Q: The target is an IS110 family transposase from Gammaproteobacteria: MPSVIGIDIAKHTFDLAALQPNCKYRTKAKLANDKAGFAVLRDWLNKHSEPGAWVVMEATGIHHEALAEWLLEQGYRVCVLNPAQIAHYARSQLQRVKTDKVDAKLIAEYGERHQDELRPWQPEPRAVKR

The starting minibinder is: GEEEERRRRERRRRFYRRQAEAMFKRFRFYAEKYFPESSRQFRQFERELQRELREFRRAMRRGEDPEDLFNRFFARLLRLWREFRRQ

Predicted complex (target, then binder):
Amino acid sequence: MPSVIGIDIAKHTFDLAALQPNCKYRTKAKLANDKAGFAVLRDWLNKHSEPGAWVVMEATGIHHEALAEWLLEQGYRVCVLNPAQIAHYARSQLQRVKTDKVDAKLIAEYGERHQDELRPWQPEPRAVKR
Amino acid sequence: GEEEERRRRERRRRFYRRQAEAMFKRFRFYAEKYFPESSRQFRQFERELQRELREFRRAMRRGEDPEDLFNRFFARLLRLWREFRRQ
């Protein structure tokens, strides 16, 4: 019964979506990809989710790492999907959804359908450059 | 080499230990929204959460796989949460 929150994250902002029991999505867009936006997300999660919810996002270079690490520190389960995996899913849904664009709703849907297969994300140890 | 592999295993164990502790605090925080900390319902739930965290820590010391332990710990916390929410 845990909720899944899908996050579409970019360099400066992110959007979120969560599937409600009535099969409609609760969404919020254009949260800043920084500490201020993270606090807004936490307040949203406190109000609209339950403990143990999955927060699912796509790897986007390094842009997802700060939020993912922060969410882990707050005690949420975080899954970071391989871009190829979510892109493949998007293509498989093209006839139903009429687009192969990856957004927060699609990511949330993927997480809901594949909850038993989600793996917790771990930040990689900092590597010595060179 | 063997030293680097040992460090990786230690980092992995530390990661899951920290995750379990953060998750314990998260579940406790959500419970505060439904019952005062002085209530019977909250105190019972908190005792059960603490019992699970102690069992997690003991199993970690015995050398069980940290990911498997965390998954078991989480499943038990969810069960406790569902019971708590039915009160």

All structures and binding effects here are model predictions, which experiments might not bear out.

The first step is R8→Y + R11→Y + M23→T in the binder's helix 1, plus F70→Y in helix 3. R11 rests against target P125 and M23 against target R77, while R8 and F70 have no stable partners. What happens?

A: The design ranks higher, and with all four swaps it becomes the working design. Both helix 1 tyrosines lie against target P125, and Y11 hydrogen-bonds to the P123 backbone. T23 bonds to the target's G75 backbone and binder Q19 to that of Y76, while Y70 grazes R77. Rings suit proline surfaces, and the backbone bonds may help, but no swap can be credited alone.

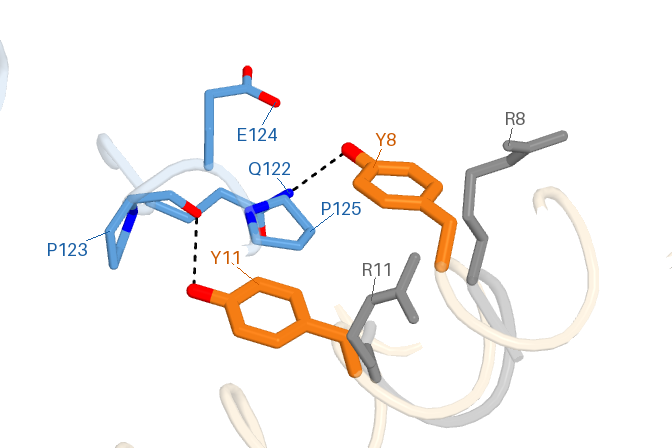
R11→Y and R8→Y near target Q122 to P125, with old side chains gray, new ones orange and target residues blue. Each close-up shows one of several predicted models, with close polar atoms joined by dashes; only those that persist from model to model count as bonds in the text.

Q: What about R26→Q in helix 1? The arginine hydrogen-bonds to target N46 and the Q74 backbone, and leans on Y76.

A: Predicted affinity holds steady, so R26 stays. Glutamine gives up N46 but bonds to the G52 and Q74 backbones and touches P51, G75 and Y76. A positive charge seems dispensable here.

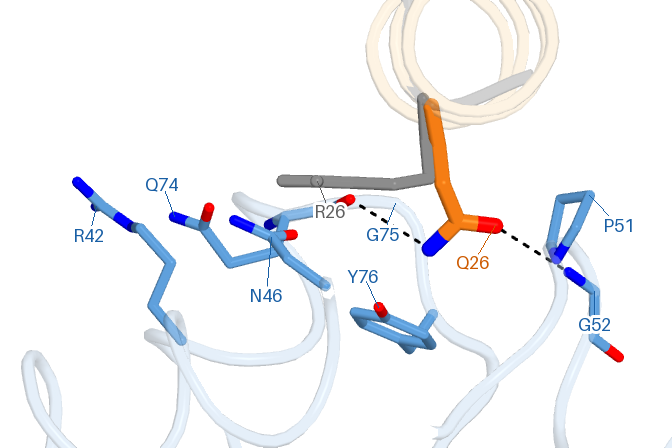
R26→Q among target N46, P51, G52, Q74 and Y76.

Q: Next is Y16→L + F27→N + Y30→L + K33→Y, all in helix 1. On the target, Y16 bonds to Q122, F27 covers P51, and K33 bonds to the N46 backbone. Y30 bonds to S49 and the L45 backbone while lying along S49 to P51.

A: This ranks far lower and is dropped. L16 meets target P120 and L30 meets N46 and P51, but N27 only skims P51 and Y33 finds no lasting partner. The old hydrogen bonds all go, as do two from binder R26. Removing both rings from P51 could also contribute.

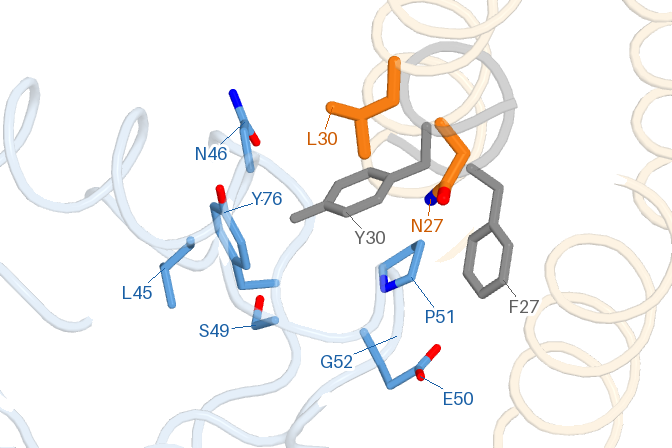
Y30→L and F27→N beside target L45, N46 and S49 to G52.

Q: And R18→S + Q19→T + A22→L + K33→Y, on the same helix? R18 has no regular partner, Q19 touches target L72 and bonds to the Y76 backbone, A22 brushes L72 to G75, and K33 bonds to the N46 backbone.

A: It is predicted to bind much more weakly and is discarded. L22 reaches target E73, but S18 and T19 hold nothing, and Y33 hardly meets N46. Binder Y16, T23 and W81 also lose hydrogen bonds. Threonine may be too short at 19, though the swaps cannot be separated.

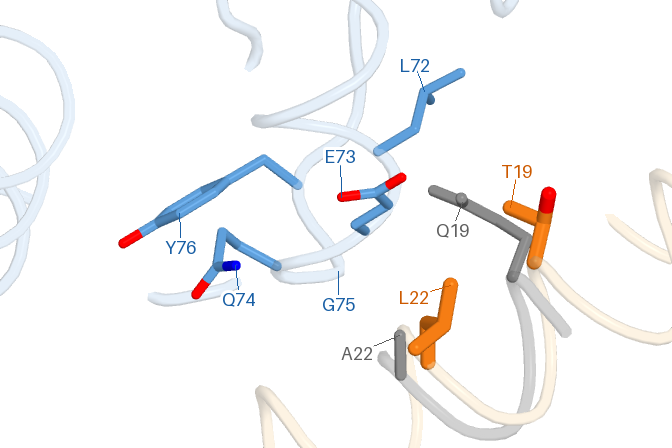
A22→L and Q19→T facing target L72 to Y76.

Q: How does Y8→L + F29→V + E67→Y + N71→H fare? In helix 1, Y8 touches target P125 and F29 touches N46. In helix 3, E67 forms a salt bridge with target R119, and N71 grazes P120.

A: It ranks about level, and nothing is adopted. L8 still meets P125, while V29 keeps little contact with N46. Y67 settles against Q122 and H71 against P120, perhaps offsetting the lost salt bridge.

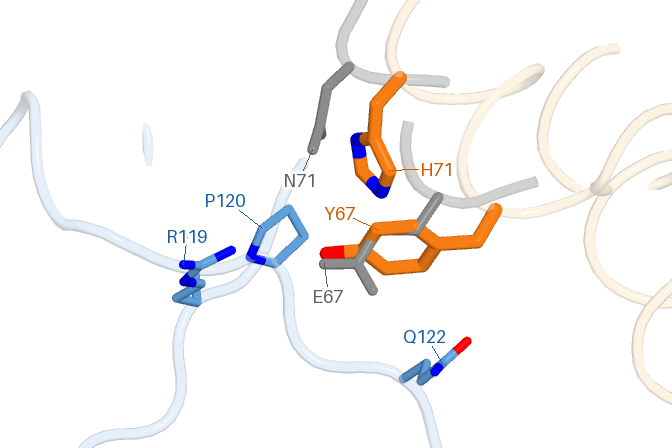
E67→Y and N71→H near target R119, P120 and Q122.

Q: Binder R12, in helix 1, only brushes target Q122. What does R12→N do?

A: The rank is essentially unchanged, and R12 remains. Asparagine hydrogen-bonds to Q122, but an exposed bond may gain little over bonding to water.

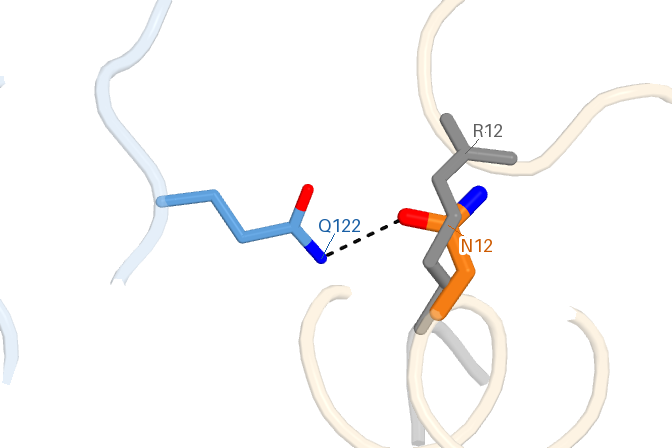
R12→N beside target Q122.

Q: What of F74→Y in helix 3, where the binder's ring sits against target G52 and R77?

A: Predicted affinity falls, so the swap is rejected. Tyrosine keeps both contacts and adds a hydrogen bond to the P51 backbone. The contacts do not explain the drop; possibly space is tight.

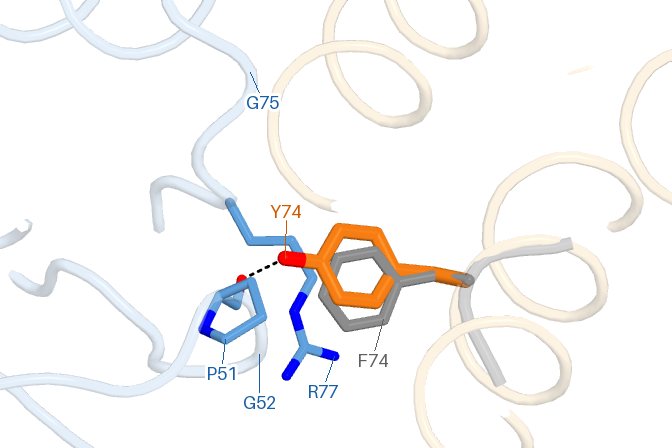
F74→Y next to target P51, G52 and R77.

Q: And A22→Y? This helix 1 alanine makes faint contact with target L72 to G75.

A: The two designs rank alike, so alanine stays. The tyrosine lies against E73, while binder Q19 loses its bond to the target's Y76 backbone. Bulk appears tolerated here without a net benefit.

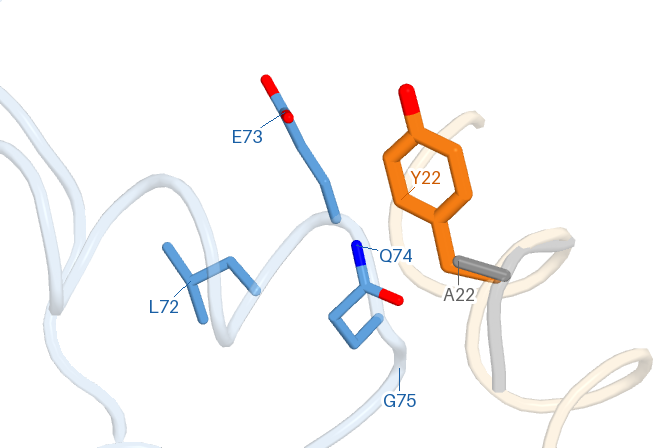
A22→Y alongside target L72 to G75.

Q: Binder L78, in helix 3, lightly touches target G52. How does L78→R go?

A: It is inferior by the score and is not kept. Arginine meets G52 and forms a salt bridge with target E50, but binder W81 and R85 lose their links to that glutamate. It also comes close to the target's positive R77, so repulsion and competition may outweigh the new pairing.

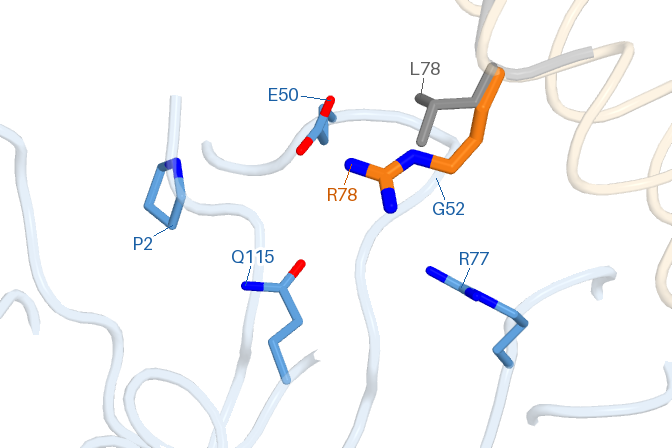
L78→R among target E50, G52 and R77.

Q: Now F74→V, again replacing the binder ring that touches target G52 and R77?

A: This is predicted to bind more tightly, and V74 enters the working design. Valine retains only R77. Elsewhere, binder Y16 trades its bond to target Q122 for contact with P120, R26 settles against P51 and Q74, and F29 and W81 lose interactions. Given the tyrosine result, a smaller side chain may let the helices seat better.

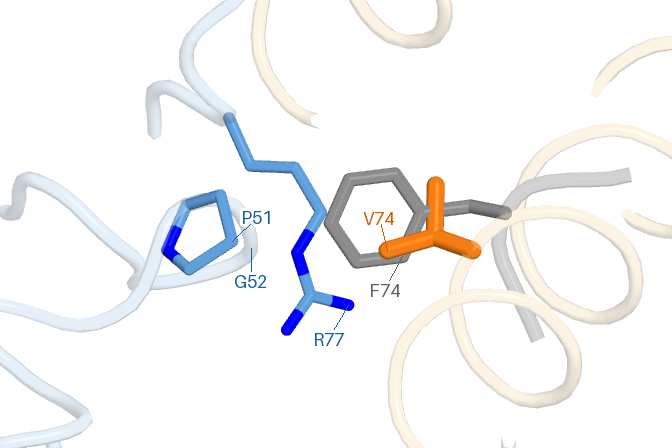
F74→V beside target P51, G52 and R77.

Q: What about Q19→R in helix 1? The glutamine now touches target L72 and bonds to the backbones of both L72 and Y76.

A: The design ranks worse, so Q19 stays. Arginine preserves the L72 interactions but loses Y76. Glutamine's amide, which both donates and accepts hydrogen bonds, probably fits this stretch of backbone better.

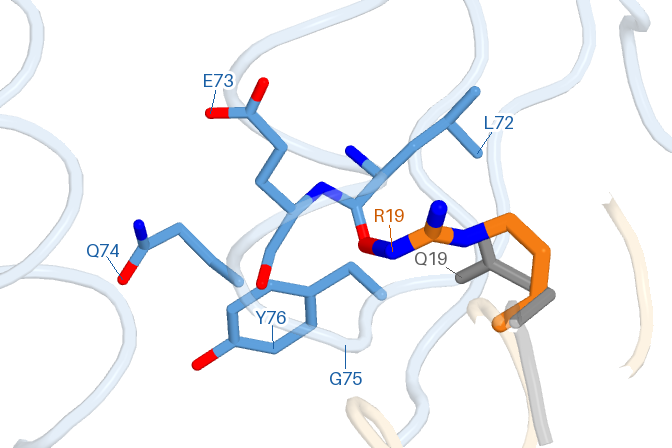
Q19→R facing target L72 to Y76.

Q: Take Y11→Q + Y70→F + V74→I + R82→H. Y11 touches target Q122 and P125 and bonds to the P123 backbone. In helix 3, Y70 meets target R77 and P120, V74 meets R77, and R82 forms a salt bridge with E50.

A: Predicted affinity falls sharply, and the set is abandoned. Q11 keeps only P125, F70 just skims R77, I74 still meets R77, and H82 hydrogen-bonds to E50. Binder Q19 also loses both backbone bonds. The damage may be cumulative.

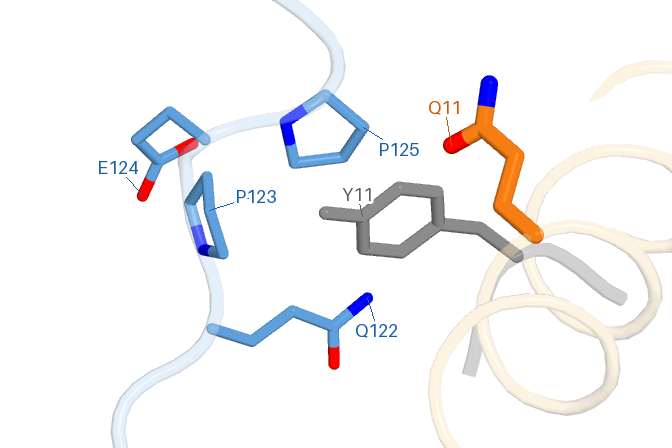
Y11→Q near target Q122 to P125.

Q: What does R82→Y do alone, replacing the binder's salt-bridge partner for target E50?

A: It ranks much the same, and R82 is retained. Tyrosine lies against E50 and hydrogen-bonds to it, suggesting that a neutral donor can stand in for the charge.

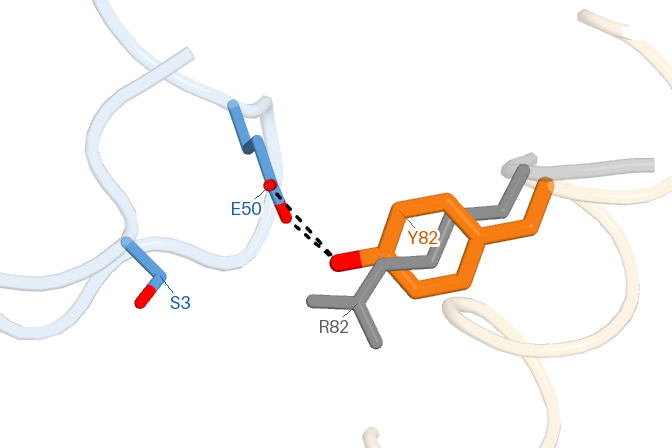
R82→Y near target S3 and E50.

Q: Then Y8→L + R12→K + F15→D + Y16→F in helix 1? Y8 now bonds to target Q122, R12 brushes it, F15 covers L72, Q122 and P123, and Y16 rests on P120.

A: There is no real change in rank, and the working design stands. L8 grazes target P125 and V128, and F16 keeps P120. D15 and the K12 backbone bond to Q122, while binder Q19 switches its bonding to the target's W121 backbone. New polar contacts may compensate for the missing ring at 15.

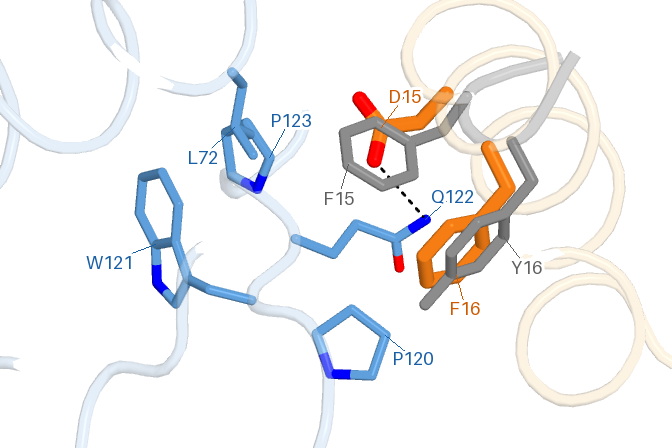
F15→D and Y16→F near target L72 and P120 to P123.

Q: How about Y11→K + R12→S + F29→W + Y30→W, also in helix 1? Y11 holds target Q122, P123 and P125, R12 grazes Q122, and F29 grazes N46. Y30 bonds to S49 and the L45 backbone and touches N46, E50 and P51.

A: It is predicted to bind more weakly and is set aside. K11 keeps only P125, and S12 remains marginal. Both tryptophans meet N46, and W30 meets P51, but the bonds of both tyrosines vanish. Y30's hydroxyl is a plausible loss, though it is not isolated.

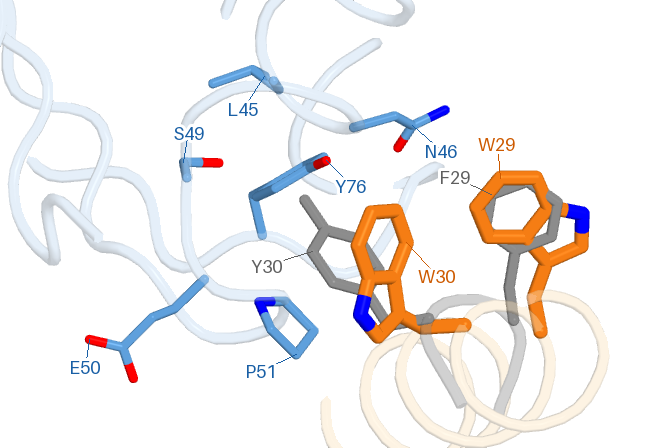
Y30→W and F29→W near target L45, N46 and S49 to P51.

Q: What follows from E67→F in helix 3? The glutamate lies against target R119 and P120, forming a salt bridge with the arginine.

A: The design ranks far worse, so E67 stays. Phenylalanine touches both residues but cannot pair with the charge; binder Y16 also leaves target P120, and R82 loses its bridge to E50. The charge pair probably matters, although tyrosine was tolerated here in an earlier design, with other swaps and a different contact.

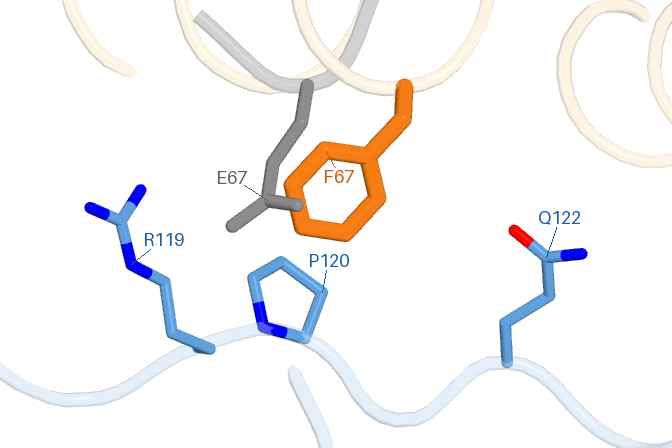
E67→F beside target R119, P120 and Q122.

Q: And Y11→W alone, where the binder's tyrosine touches target Q122 and P125 and bonds to the P123 backbone?

A: Predicted affinity is about the same, and Y11 remains. Tryptophan keeps only P125, while binder Y16 regains its bond to target Q122. The P123 bond therefore seems replaceable.

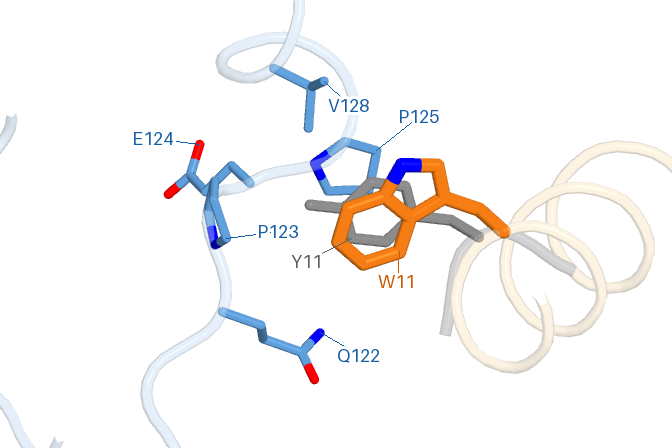
Y11→W alongside target Q122 to P125 and V128.

Q: Consider K33→F + E67→D + Y70→W + R82→Y. K33 bonds to the target's N46 backbone. In helix 3, E67 and R82 form salt bridges with target R119 and E50, and Y70 touches R77 and P120.

A: This is far inferior by the score, and none of it is carried forward. F33 and W70 only skim N46 and P120, respectively. D67 bonds to Q122 and Y82 moves to M1 and P2, so both bridges are gone. Since R82→Y was neutral alone, the other swaps or their combination are likelier causes.

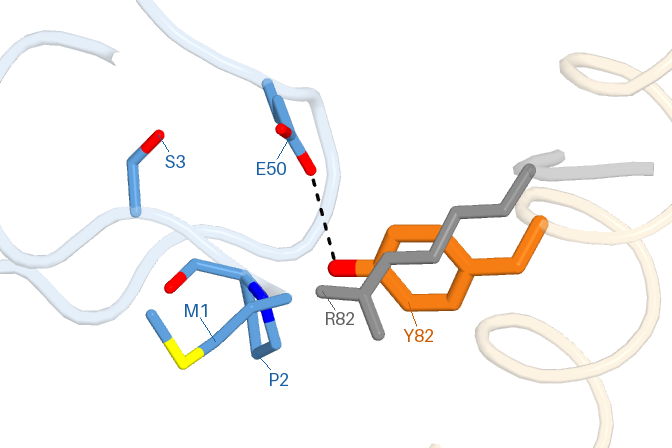
R82→Y near target M1, P2, S3 and E50.

Q: What about R26→N in helix 1? The arginine now bonds to target N46 and Q74 and lies against P51, Q74 and Y76.

A: Predicted affinity rises, and N26 joins the working design. It hydrogen-bonds to target R42 and nestles against Q74, G75 and Y76. Binder T23, F29 and Y30 gain contacts with target G75, N46 and Y76, respectively. Since glutamine made no difference earlier, the benefit may come from asparagine's shorter reach as well as its suitability beside a positive arginine.

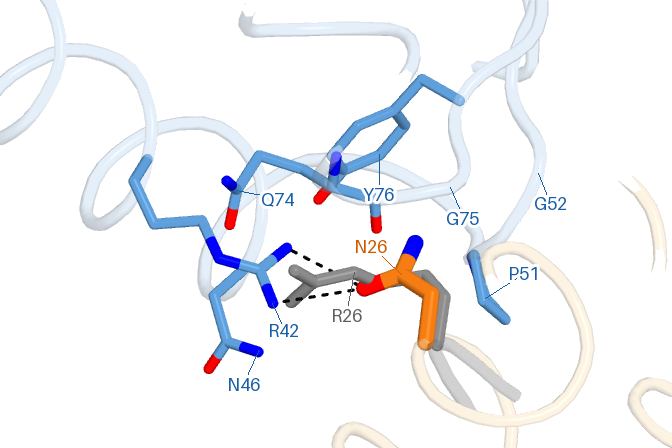
R26→N among target R42, N46 and Q74 to Y76.

Q: Which design is best overall?

A: The one carrying R8→Y + R11→Y + M23→T + R26→N + F70→Y + F74→V, which ranks far higher than the start and has a confidently predicted interface: GEEEERRYREYRRRFYRRQAEATFKNFRFYAEKYFPESSRQFRQFERELQRELREFRRAMRRGEDPEDLYNRFVARLLRLWREFRRQ

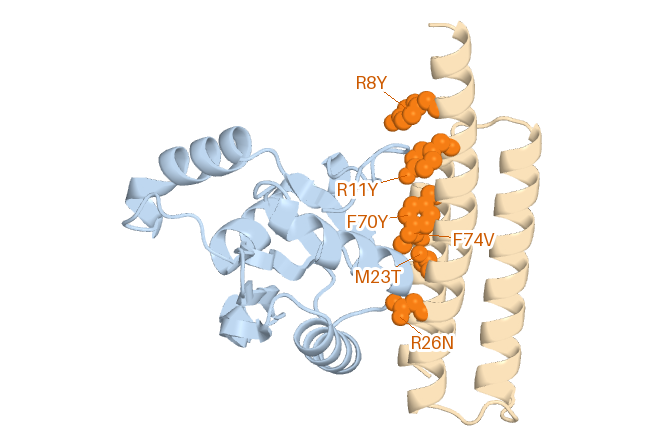
The final complex, with the target pale blue, the binder pale orange and changed side chains as orange spheres.

Q: What does this target want from a binder?

A: Along helix 1, the predictions favor compact polar side chains at Q19, T23 and N26, bonding to the target's L72 to Y76 backbone and R42. Aromatic rings cover its prolines: Y11, F15 and Y16 at P120 to P125, and F27 and Y30 at P51, though F15 was replaceable in combination. Y30 and K33 add hydrogen bonds around target L45 to S49, and every set replacing either ranked lower.

On helix 3, they favor glutamate at 67 facing target R119, Y70 and a small hydrophobic residue at 74 against R77, and a hydrogen-bond donor at 82 for E50. Binder positions 12 and 22 look permissive. The predictions argue against arginine at 19 or 78, phenylalanine at 67 and an aromatic ring at 74, and an added hydrogen bond or salt bridge does not by itself mean tighter predicted binding.